# Fitting a nanobody to a bacterial DUF551 domain

This site on a bacterial DUF551 domain-containing protein poses a mixed chemical problem. Its helices and strands expose hydrophobic side chains that a binder can bury, but nearby charges and backbone groups need polar partners or access to water. Structures and outcomes here are all computed, so every statement about binding is a prediction rather than a measurement.

Target: MKIEIEQIIIDHFDRKLSLGEAVTKILRLCNVSGWVAYDCNKPGTRPKAYGKYFVCRKDGKIHWETWNGSGWAYNEKVITHWQEVEPPSH

Starting nanobody: QVQLVESGGGSVQAGGSLRLSCAASGSDFVFQIVGWFRQAPGKEREGVAALLVGYGTTYYADSVKGRFTVSLDNAKNTVYLQMNSLKPEDTALYYCAALVLPISPSSSSKFEFYWGQGTQVTVSA

Predicted structure:
């Protein structure tokens, strides 16, 4: 995620992408599905299953994180959102 | 539900400095990318500076590299552009832009992109 976003920004500044193209690419990359606002005090905001999810942190970092069934493996106190990301159909 | 309002534009002589501010207001959100763009008369809007917020990585157009600095004060939800060693060629309408992830009371959010209204910078020889 970070690397792909950085390359889109670089391509815009190198004039390989227009501003509209760059914004469209970033939005498509980041919004594969809806982001769930996570609150550790609200069980209804938890992932349903053990697994890996994209997470967003208070500082704006986006990365993969494991939900272990009862909490995030790391960064529990700073995760603000998570997203289920489906792989391409093929 | 996020509004960006620029300030700090004005007229300055070549070699001078200006600091633009862009205040974000509205619903709670997380900044992802912040940036500054400019449009001179008769030209297309071009990227000036961008900041990838979580990582602190900055990007600049070659024409402003070494002279302009983008930054963010997260506590104040305010984006800055420090412009030093200004040249007449920097004369333009300057816009801030932000890609944010809203913190919504609903169960779903998406990355959203917002523009400011623009602030005029005029650099005289």
């Amino acid at each position: 995620m970070k690397i792909e976003i950085e390359q889109i920004i670089i391509d815009h500044f190198d004039r390989k992408l227009s501003l509209g193209e760059a914004v469209t690419k970033i939005l498509r990359l980041c919004n594969v599905s809806g982001w769930v606002a996570y609150d550790c005090n609200k069980p209804g905001t938890r992932p349903k299953a053990y697994g890996k999810y994209f997470v967003c942190r208070k500082d704006g970092k986006i990365h993969w994180e494991t939900w272990n069934g009862s909490g995030w493996a790391y960064n529990e106190k700073v995760i603000t959102h998570w997203q289920e990301v489906e792989p391409p159909s093929h | 539900q996020v509004q960006l309002v620029e300030s700090g534009g004005g007229s300055v002589q070549a070699g001078g400095s200006l600091r633009l501010s862009c205040a974000a207001s509205g619903s709670d959100f997380v900044f992802q990318i912040v940036g500054w763009f400019r449009q001179a008369p008769g030209k297309e809007r071009e990227g000036v500076a961008a900041l990838l917020v979580g990582y602190g990585t900055t990007y600049y157009a070659d024409s402003v590299k070494g002279r302009f600095t983008v930054s963010l004060d997260n506590a104040k939800n305010t984006v800055y552009l420090q412009m030093n060693s200004l040249k007449p060629e920097d004369t333009a309408l300057y816009y801030c832009a932000a890609l944010v992830l809203p913190i919504s009371p609903s169960s779903s959010s998406k990355f959203e992109f917002y523009w400011g209204q623009g602030t005029q910078v005029t650099v005289s020889a």

Numbering is sequential along each chain, not by an antibody scheme. Substitutions are always in the nanobody. Each variant is made from and compared with the reference, the best design so far.

## The helical face and neighbouring strands

Q: How does Ala50Gly + Phe111Trp fare?

A: It ranks far lower, with no reliable pose. In the reference, Ala50 touches target Phe13, while Phe111 nestles against target Cys30, Trp35 and Ile62. Glycine removes a packing methyl and tryptophan may crowd a snug site; either could be responsible.

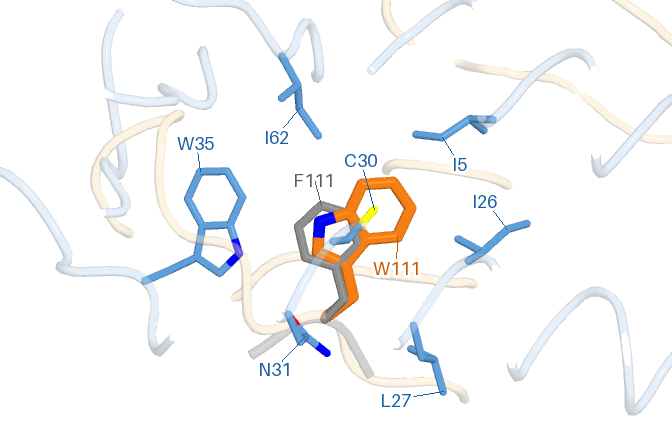
Phe111Trp overlaid on the reference pose near target Cys30, Trp35 and Ile62, with the old side chain gray, the new one orange and target residues blue. The close-ups each come from a single predicted structure, whose polar contacts are dashed; some don't hold up in repeat predictions, and the text doesn't count them.

Q: What follows from Phe31Asp + Leu99Ile?

A: Predicted affinity falls sharply, and the placement becomes uncertain. Phe31 only grazes target Gly60, though it might support its own loop. Leu99 rests on target Leu27, a fit that isoleucine's branch near the backbone could disturb.

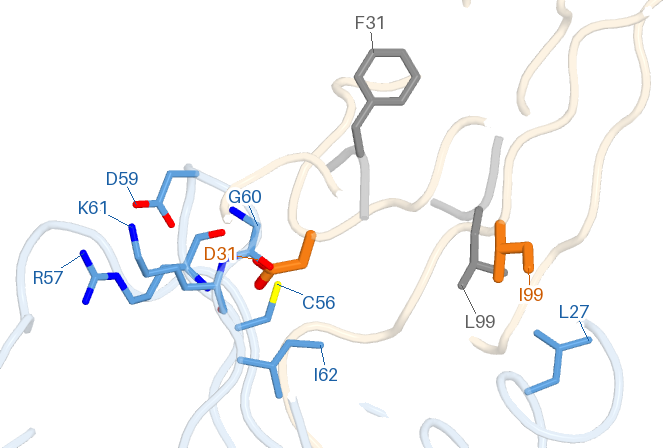
Phe31Asp + Leu99Ile overlaid on the reference pose near target Leu27 and Gly60.

Q: What does Gln32Arg + Ser107Thr do?

A: The variant is predicted to bind worse. Gln32 makes only glancing contacts, whereas Arg32 hydrogen-bonds to the target Gly60 backbone and leans on target Ile62. However, binder Gly54 loses its bond to target Lys61, and position 107 remains peripheral. Placing a charge beside nonpolar Ile62 may cost more than the new bond repays.

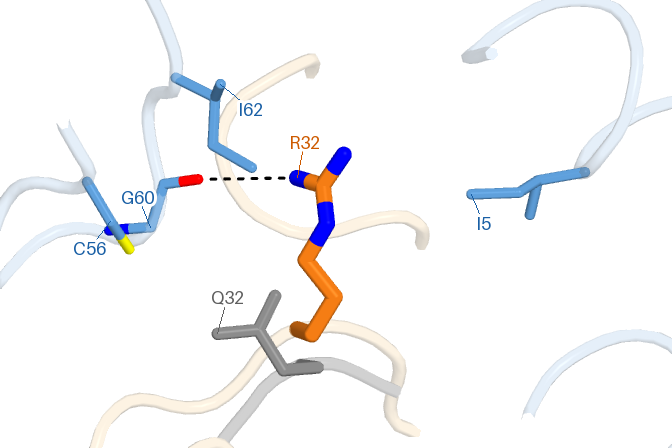
Gln32Arg beside target Ile5, Cys56, Gly60 and Ile62.

Q: Where does Leu101Pro + Pro102Asp + Ser109Tyr rank?

A: It ranks far lower and cannot be placed confidently. Leu101 normally fits against target Trp35, Cys56 and His81, and the backbones of Pro102 and Ser109 bond to target His81 and Trp35, respectively. Shifting the proline could reshape CDR3 and undo these contacts together.

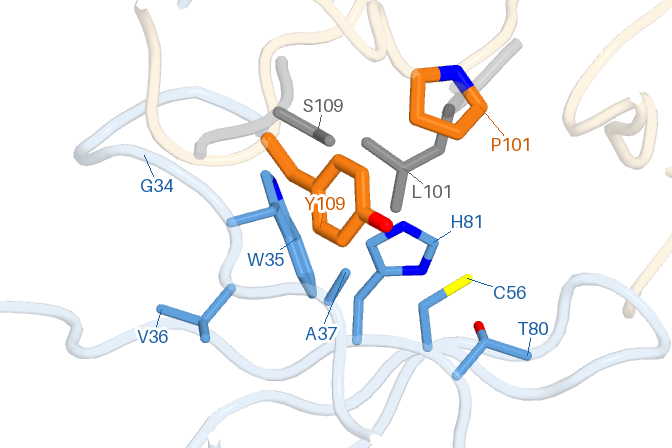
Leu101Pro + Ser109Tyr overlaid on the reference pose near target Trp35, Cys56 and His81.

## CDR2 and the surrounding contacts

Q: How does Gly54Ala + Tyr59Met + Phe113Arg compare?

A: Predicted binding is much worse, with no dependable pose. The Gly54 backbone bonds to target Lys61. Tyr59 bonds to target Glu6 and covers target Ile9, Ile10 and Phe13, while Phe113 touches target Val23. Losing the hydroxyl, stiffening CDR2 or putting a charge against valine could each hurt.

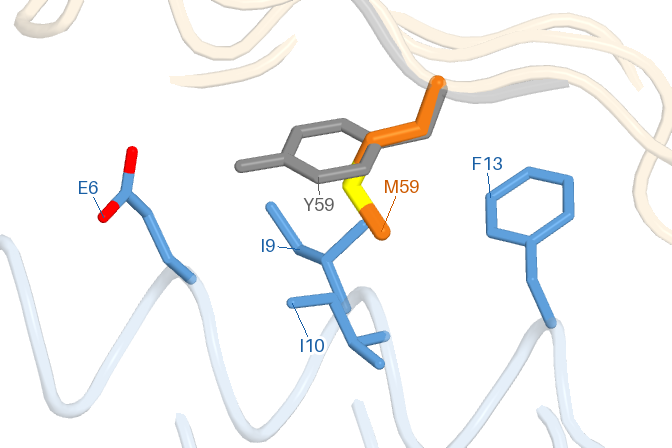
Tyr59Met overlaid on the reference pose near target Glu6, Ile9, Ile10 and Phe13.

Q: What happens with Thr57Asn + Glu112Ser?

A: It ranks higher and becomes the reference. Thr57 only brushes target Glu6, but Asn57 hydrogen-bonds to it, as suits an amide facing a carboxylate. Ser112 grazes target Leu27 where glutamate had no steady contact, and binder Gly54 loses its bond to target Lys61. The new bond plausibly helps, though neither substitution is tested alone.

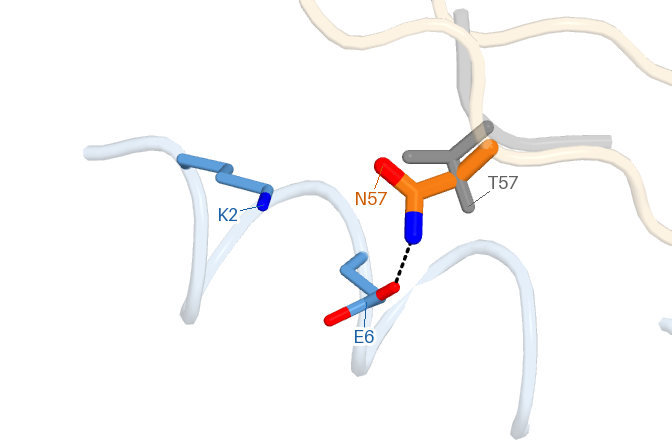
Thr57Asn near target Lys2 and Glu6.

Q: What is the effect of Leu101Ile + Phe111Tyr + Phe113Val?

A: Predicted affinity drops steeply, and no convincing pose emerges. Leu101 and Phe111 both lie against target Trp35, and Phe113 against target Val23. Altered branching, a buried hydroxyl or shorter reach might each spoil this close packing.

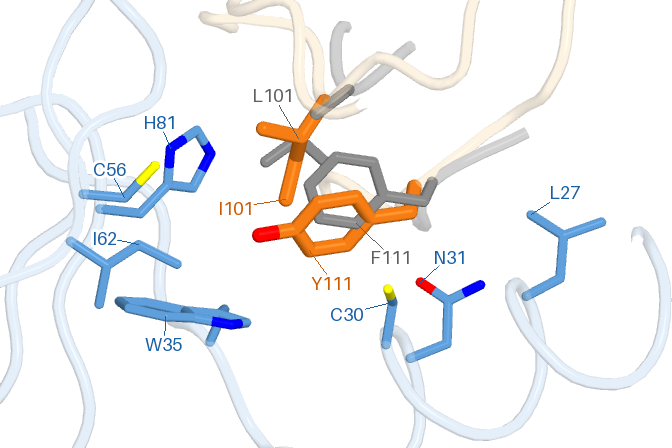
Leu101Ile + Phe111Tyr near target Cys30, Trp35, Cys56 and His81.

Q: How does Val30Trp + Ile33Tyr + Tyr59Phe perform?

A: It ranks far lower. Phe59 keeps tyrosine's packing but cannot hydrogen-bond to target Glu6. Tyr33 keeps isoleucine's contact with target Ile9 but loses target Ile26, while Trp30 adds target Lys58 to valine's contact with target Thr80. Elsewhere, binder Ala50 and Ala61 leave target Phe13 and other contacts shift, suggesting that the larger rings disturb the fit.

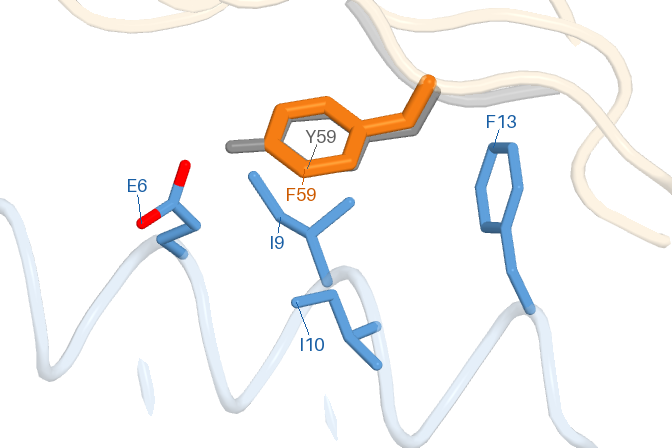
Tyr59Phe beside target Glu6, Ile9, Ile10 and Phe13.

Q: What comes of Tyr55Met + Ser104Tyr?

A: The variant is predicted to bind far worse, and its pose is unresolved. Tyr55 lies along target Lys2 and Lys61 and bonds to the target Ile62 backbone; methionine has neither its ring nor its hydroxyl. Ser104 scarcely reaches target Ala37, but a bulky replacement could also interfere.

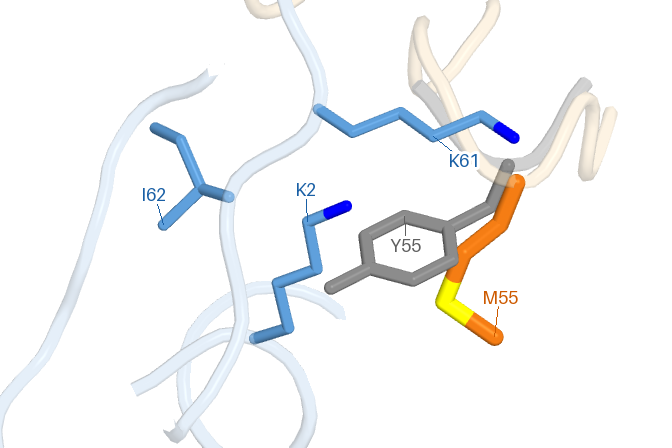
Tyr55Met near target Lys2, Lys61 and Ile62.

Q: How does Gly54Asp + Tyr55Glu rank?

A: It ranks lower. Asp54 forms salt bridges with target Lys2 and Lys61, and Glu55 also pairs with Lys2. Gone are glycine's backbone bond to target Asp59 and tyrosine's contacts with target Lys61 and Ile62. Exposed salt bridges compete with water and may not repay those losses.

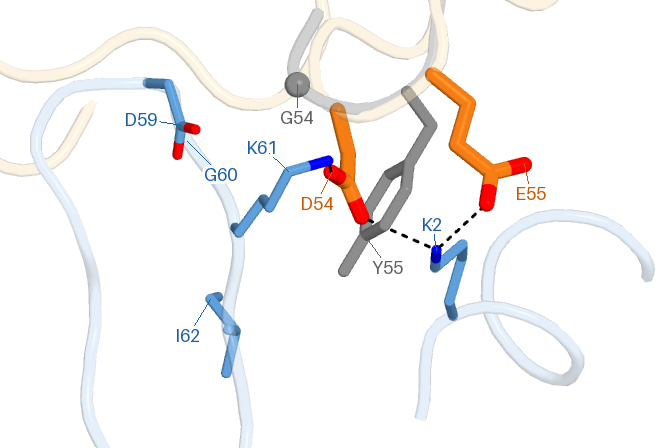
Gly54Asp + Tyr55Glu near target Lys2, Asp59, Lys61 and Ile62.

## CDR3 and the area around target Trp35

Q: What does Pro102Leu + Lys110Ser do?

A: Predicted affinity falls a long way, with no trustworthy pose. The Pro102 backbone bonds to target His81, and Lys110 rests on target Asn31. Leucine may loosen the loop that presents this bond, while serine lacks lysine's reach.

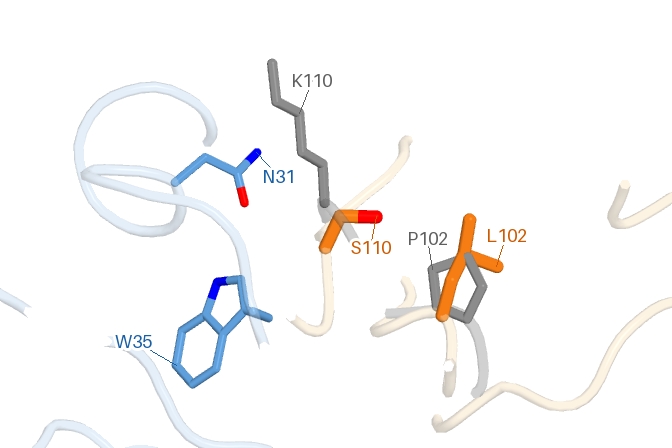
Pro102Leu + Lys110Ser overlaid on the reference pose near target Asn31 and Trp35.

Q: How does Tyr59Met + Ser107His fare?

A: It ranks far lower. Met59 loses tyrosine's hydrogen bond to target Glu6 and its contact with target Ile10, and binder Ala50 and Ala61 come away from target Phe13. His107 reaches target Thr45, where serine only skimmed target Trp35. Every variant lacking Tyr59 fares badly, which suggests its hydroxyl matters, although each carries other substitutions.

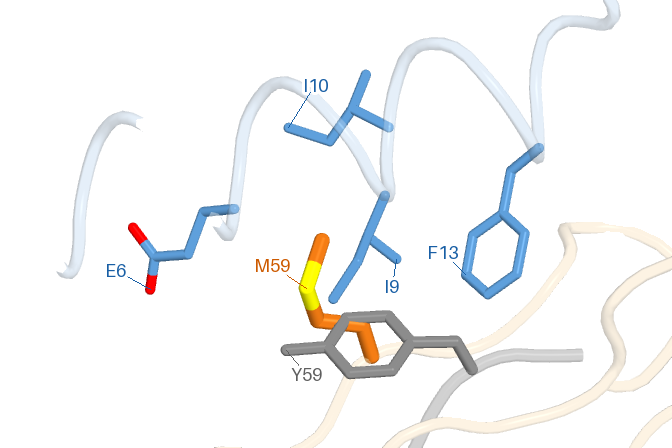
Tyr59Met beside target Glu6, Ile9, Ile10 and Phe13.

Q: What follows from Ser109Lys + Lys110Thr + Phe111Met?

A: Predicted binding is much worse, and the placement is unreliable. This stretch ordinarily makes backbone bonds to target Trp35 and Asn31 while seating Phe111 against target Cys30, Trp35 and Ile62. Flexible methionine may fill that space poorly, or its new neighbours may bend the loop.

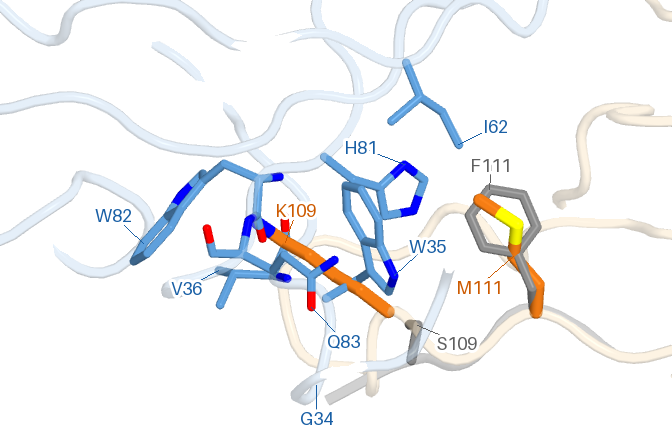
Ser109Lys + Phe111Met overlaid on the reference pose near target Gly34, Trp35 and Ile62.

Q: Where does Gln32Leu + Ser107Gly + Ser108Thr stand?

A: It is predicted to bind better and takes over as the reference. Leu32 gives up glutamine's bond to the target Gly60 backbone, keeps target Ile62 and gains target Ile5. Thr108 settles against target Gly34 and Trp35, which serine only brushed, while Gly107 stays peripheral. Binder Leu99 also gains target Ile26. Added nonpolar packing is a likely explanation, though the credit cannot be divided.

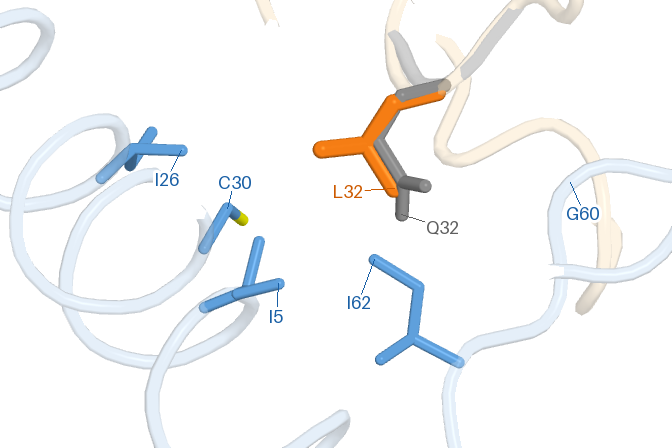
Gln32Leu near target Ile5, Gly60 and Ile62.

Q: What happens with Ser104Thr + Phe113Leu?

A: Predicted affinity rises, and both substitutions are carried forward. Leu113 touches target Val23 as phenylalanine did, and Thr104, like serine, only grazes target Ala37. The contacts do not explain the gain.

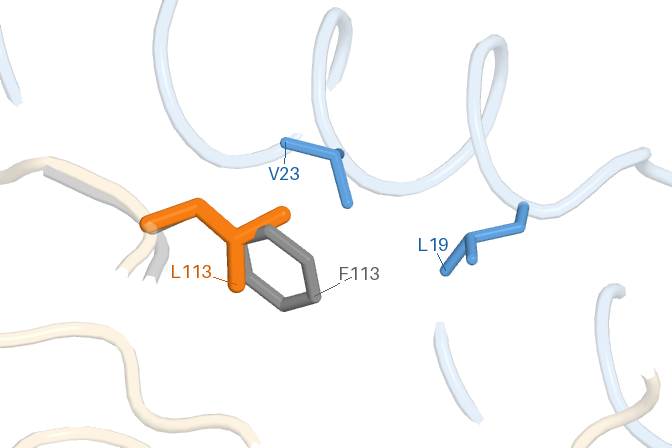
Phe113Leu near target Leu19 and Val23.

## The strand edge and the helical face

Q: How does Val30Ile + Leu32Phe + Thr108Ser compare?

A: It ranks far lower. Ile30 loses valine's contact with target Lys58, and Ser108 gives up threonine's packing on target Gly34 and Trp35. Phe32 adds target Cys30 to leucine's contacts, but binder Gly54, Leu99 and Ile103 each lose a partner. The larger side chains may be wedging the surfaces apart.

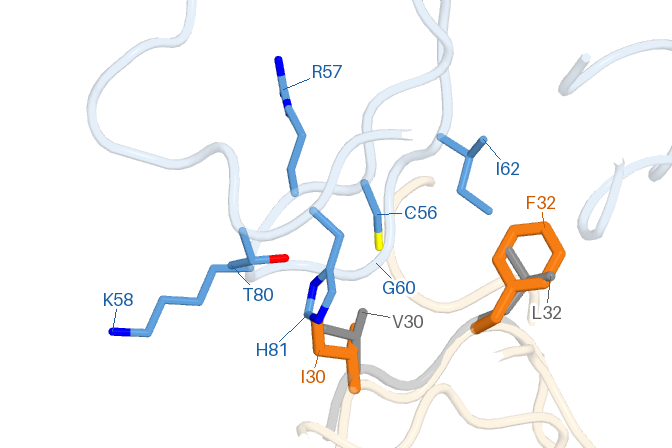
Val30Ile + Leu32Phe near target Cys56, Lys58, Ile62 and Thr80.

Q: What is the effect of Val30Thr + Tyr55Val?

A: The variant is predicted to bind worse. Val30 sits against target Cys56, Lys58 and Thr80, which the similarly shaped but polar Thr30 only skims. Val55 keeps target Lys2 but loses tyrosine's contact with target Lys61. Binder Gly54 and Pro102 also lose backbone bonds, consistent with a looser hold on the strands.

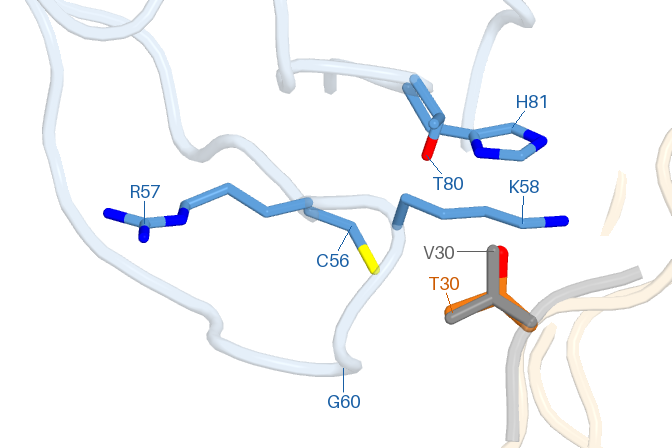
Val30Thr near target Cys56, Lys58 and Thr80.

Q: How does Val30Ile + Gly54Ser + Lys110Arg perform?

A: Predicted affinity falls. Arg110 adds bonds to the backbones of target Asn31 and Ser33, but Ser54 trades glycine's bonds to target Asp59 and Lys61 for simple packing. Ile30 again loses target Lys58, and binder Leu32, Leu101 and Pro102 each lose a contact. These losses appear to outweigh arginine's additions.

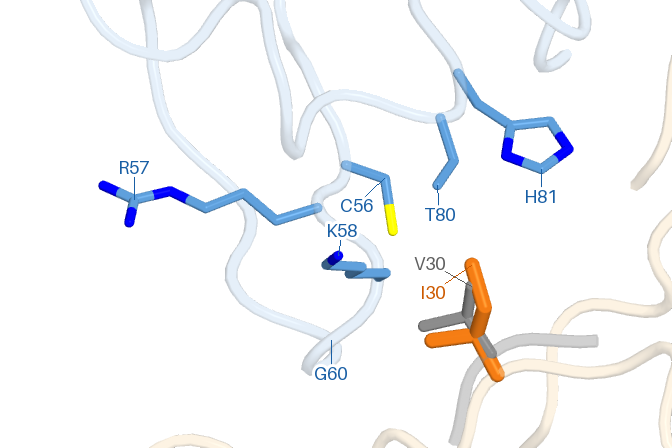
Val30Ile near target Cys56, Lys58 and Thr80.

Q: What does Ala50Asn + Leu99Ile do?

A: It ranks far lower, without a credible pose. Ala50 faces target Phe13, where a larger polar amide may fit badly, and Leu99 spans target Ile26 and Leu27. Both variants containing Leu99Ile fare badly, but neither isolates it.

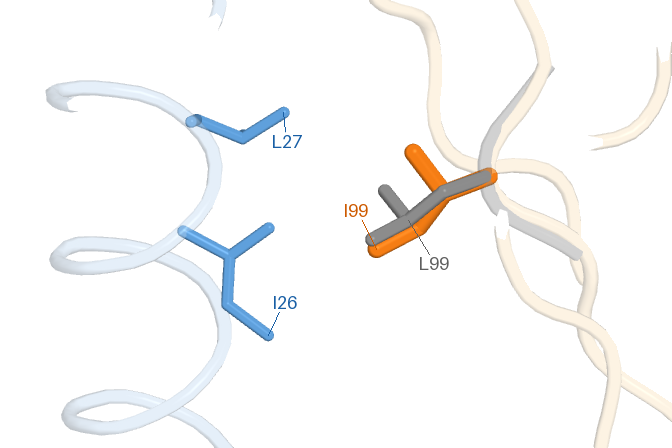
Leu99Ile overlaid on the reference pose near target Ile26 and Leu27.

## The whole interface

The best design carries Gln32Leu + Thr57Asn + Ser104Thr + Ser107Gly + Ser108Thr + Glu112Ser + Phe113Leu. It ranks far higher than the start, and its interface is predicted with confidence.

Final nanobody: QVQLVESGGGSVQAGGSLRLSCAASGSDFVFLIVGWFRQAPGKEREGVAALLVGYGNTYYADSVKGRFTVSLDNAKNTVYLQMNSLKPEDTALYYCAALVLPITPSGTSKFSLYWGQGTQVTVSA

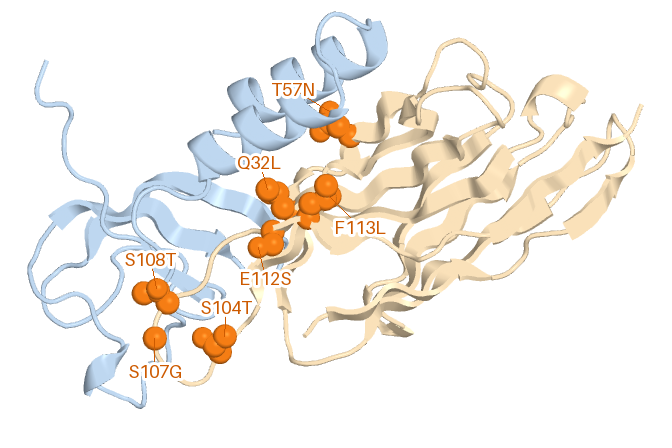
The final complex, with the target pale blue, the binder pale orange and side chains that differ from the start as orange spheres.

The predictions favor closely fitted nonpolar side chains, although substitutions always come in groups, so individual preferences are inferred. Against the target's helices, that means binder Ile33, Leu99 and Leu113, with small Ala50 facing target Phe13. Binder Leu32 bridges target Ile5 and Ile62, and Val30 fits the strand edge. Around target Trp35, the favored set is binder Leu101, Thr108 and Phe111.

Polar groups are favored where they have a specific partner: binder Asn57 and Tyr59 both bond to target Glu6. Binder Gly54, Pro102 and Ser109 supply backbone bonds, while the Tyr55 ring covers target Lys2 and Lys61.

The predictions argue against enlarging snug hydrophobic residues, changing the branching at binder positions 99 and 101, removing the Tyr59 hydroxyl, or trading packing and backbone bonds for exposed salt bridges.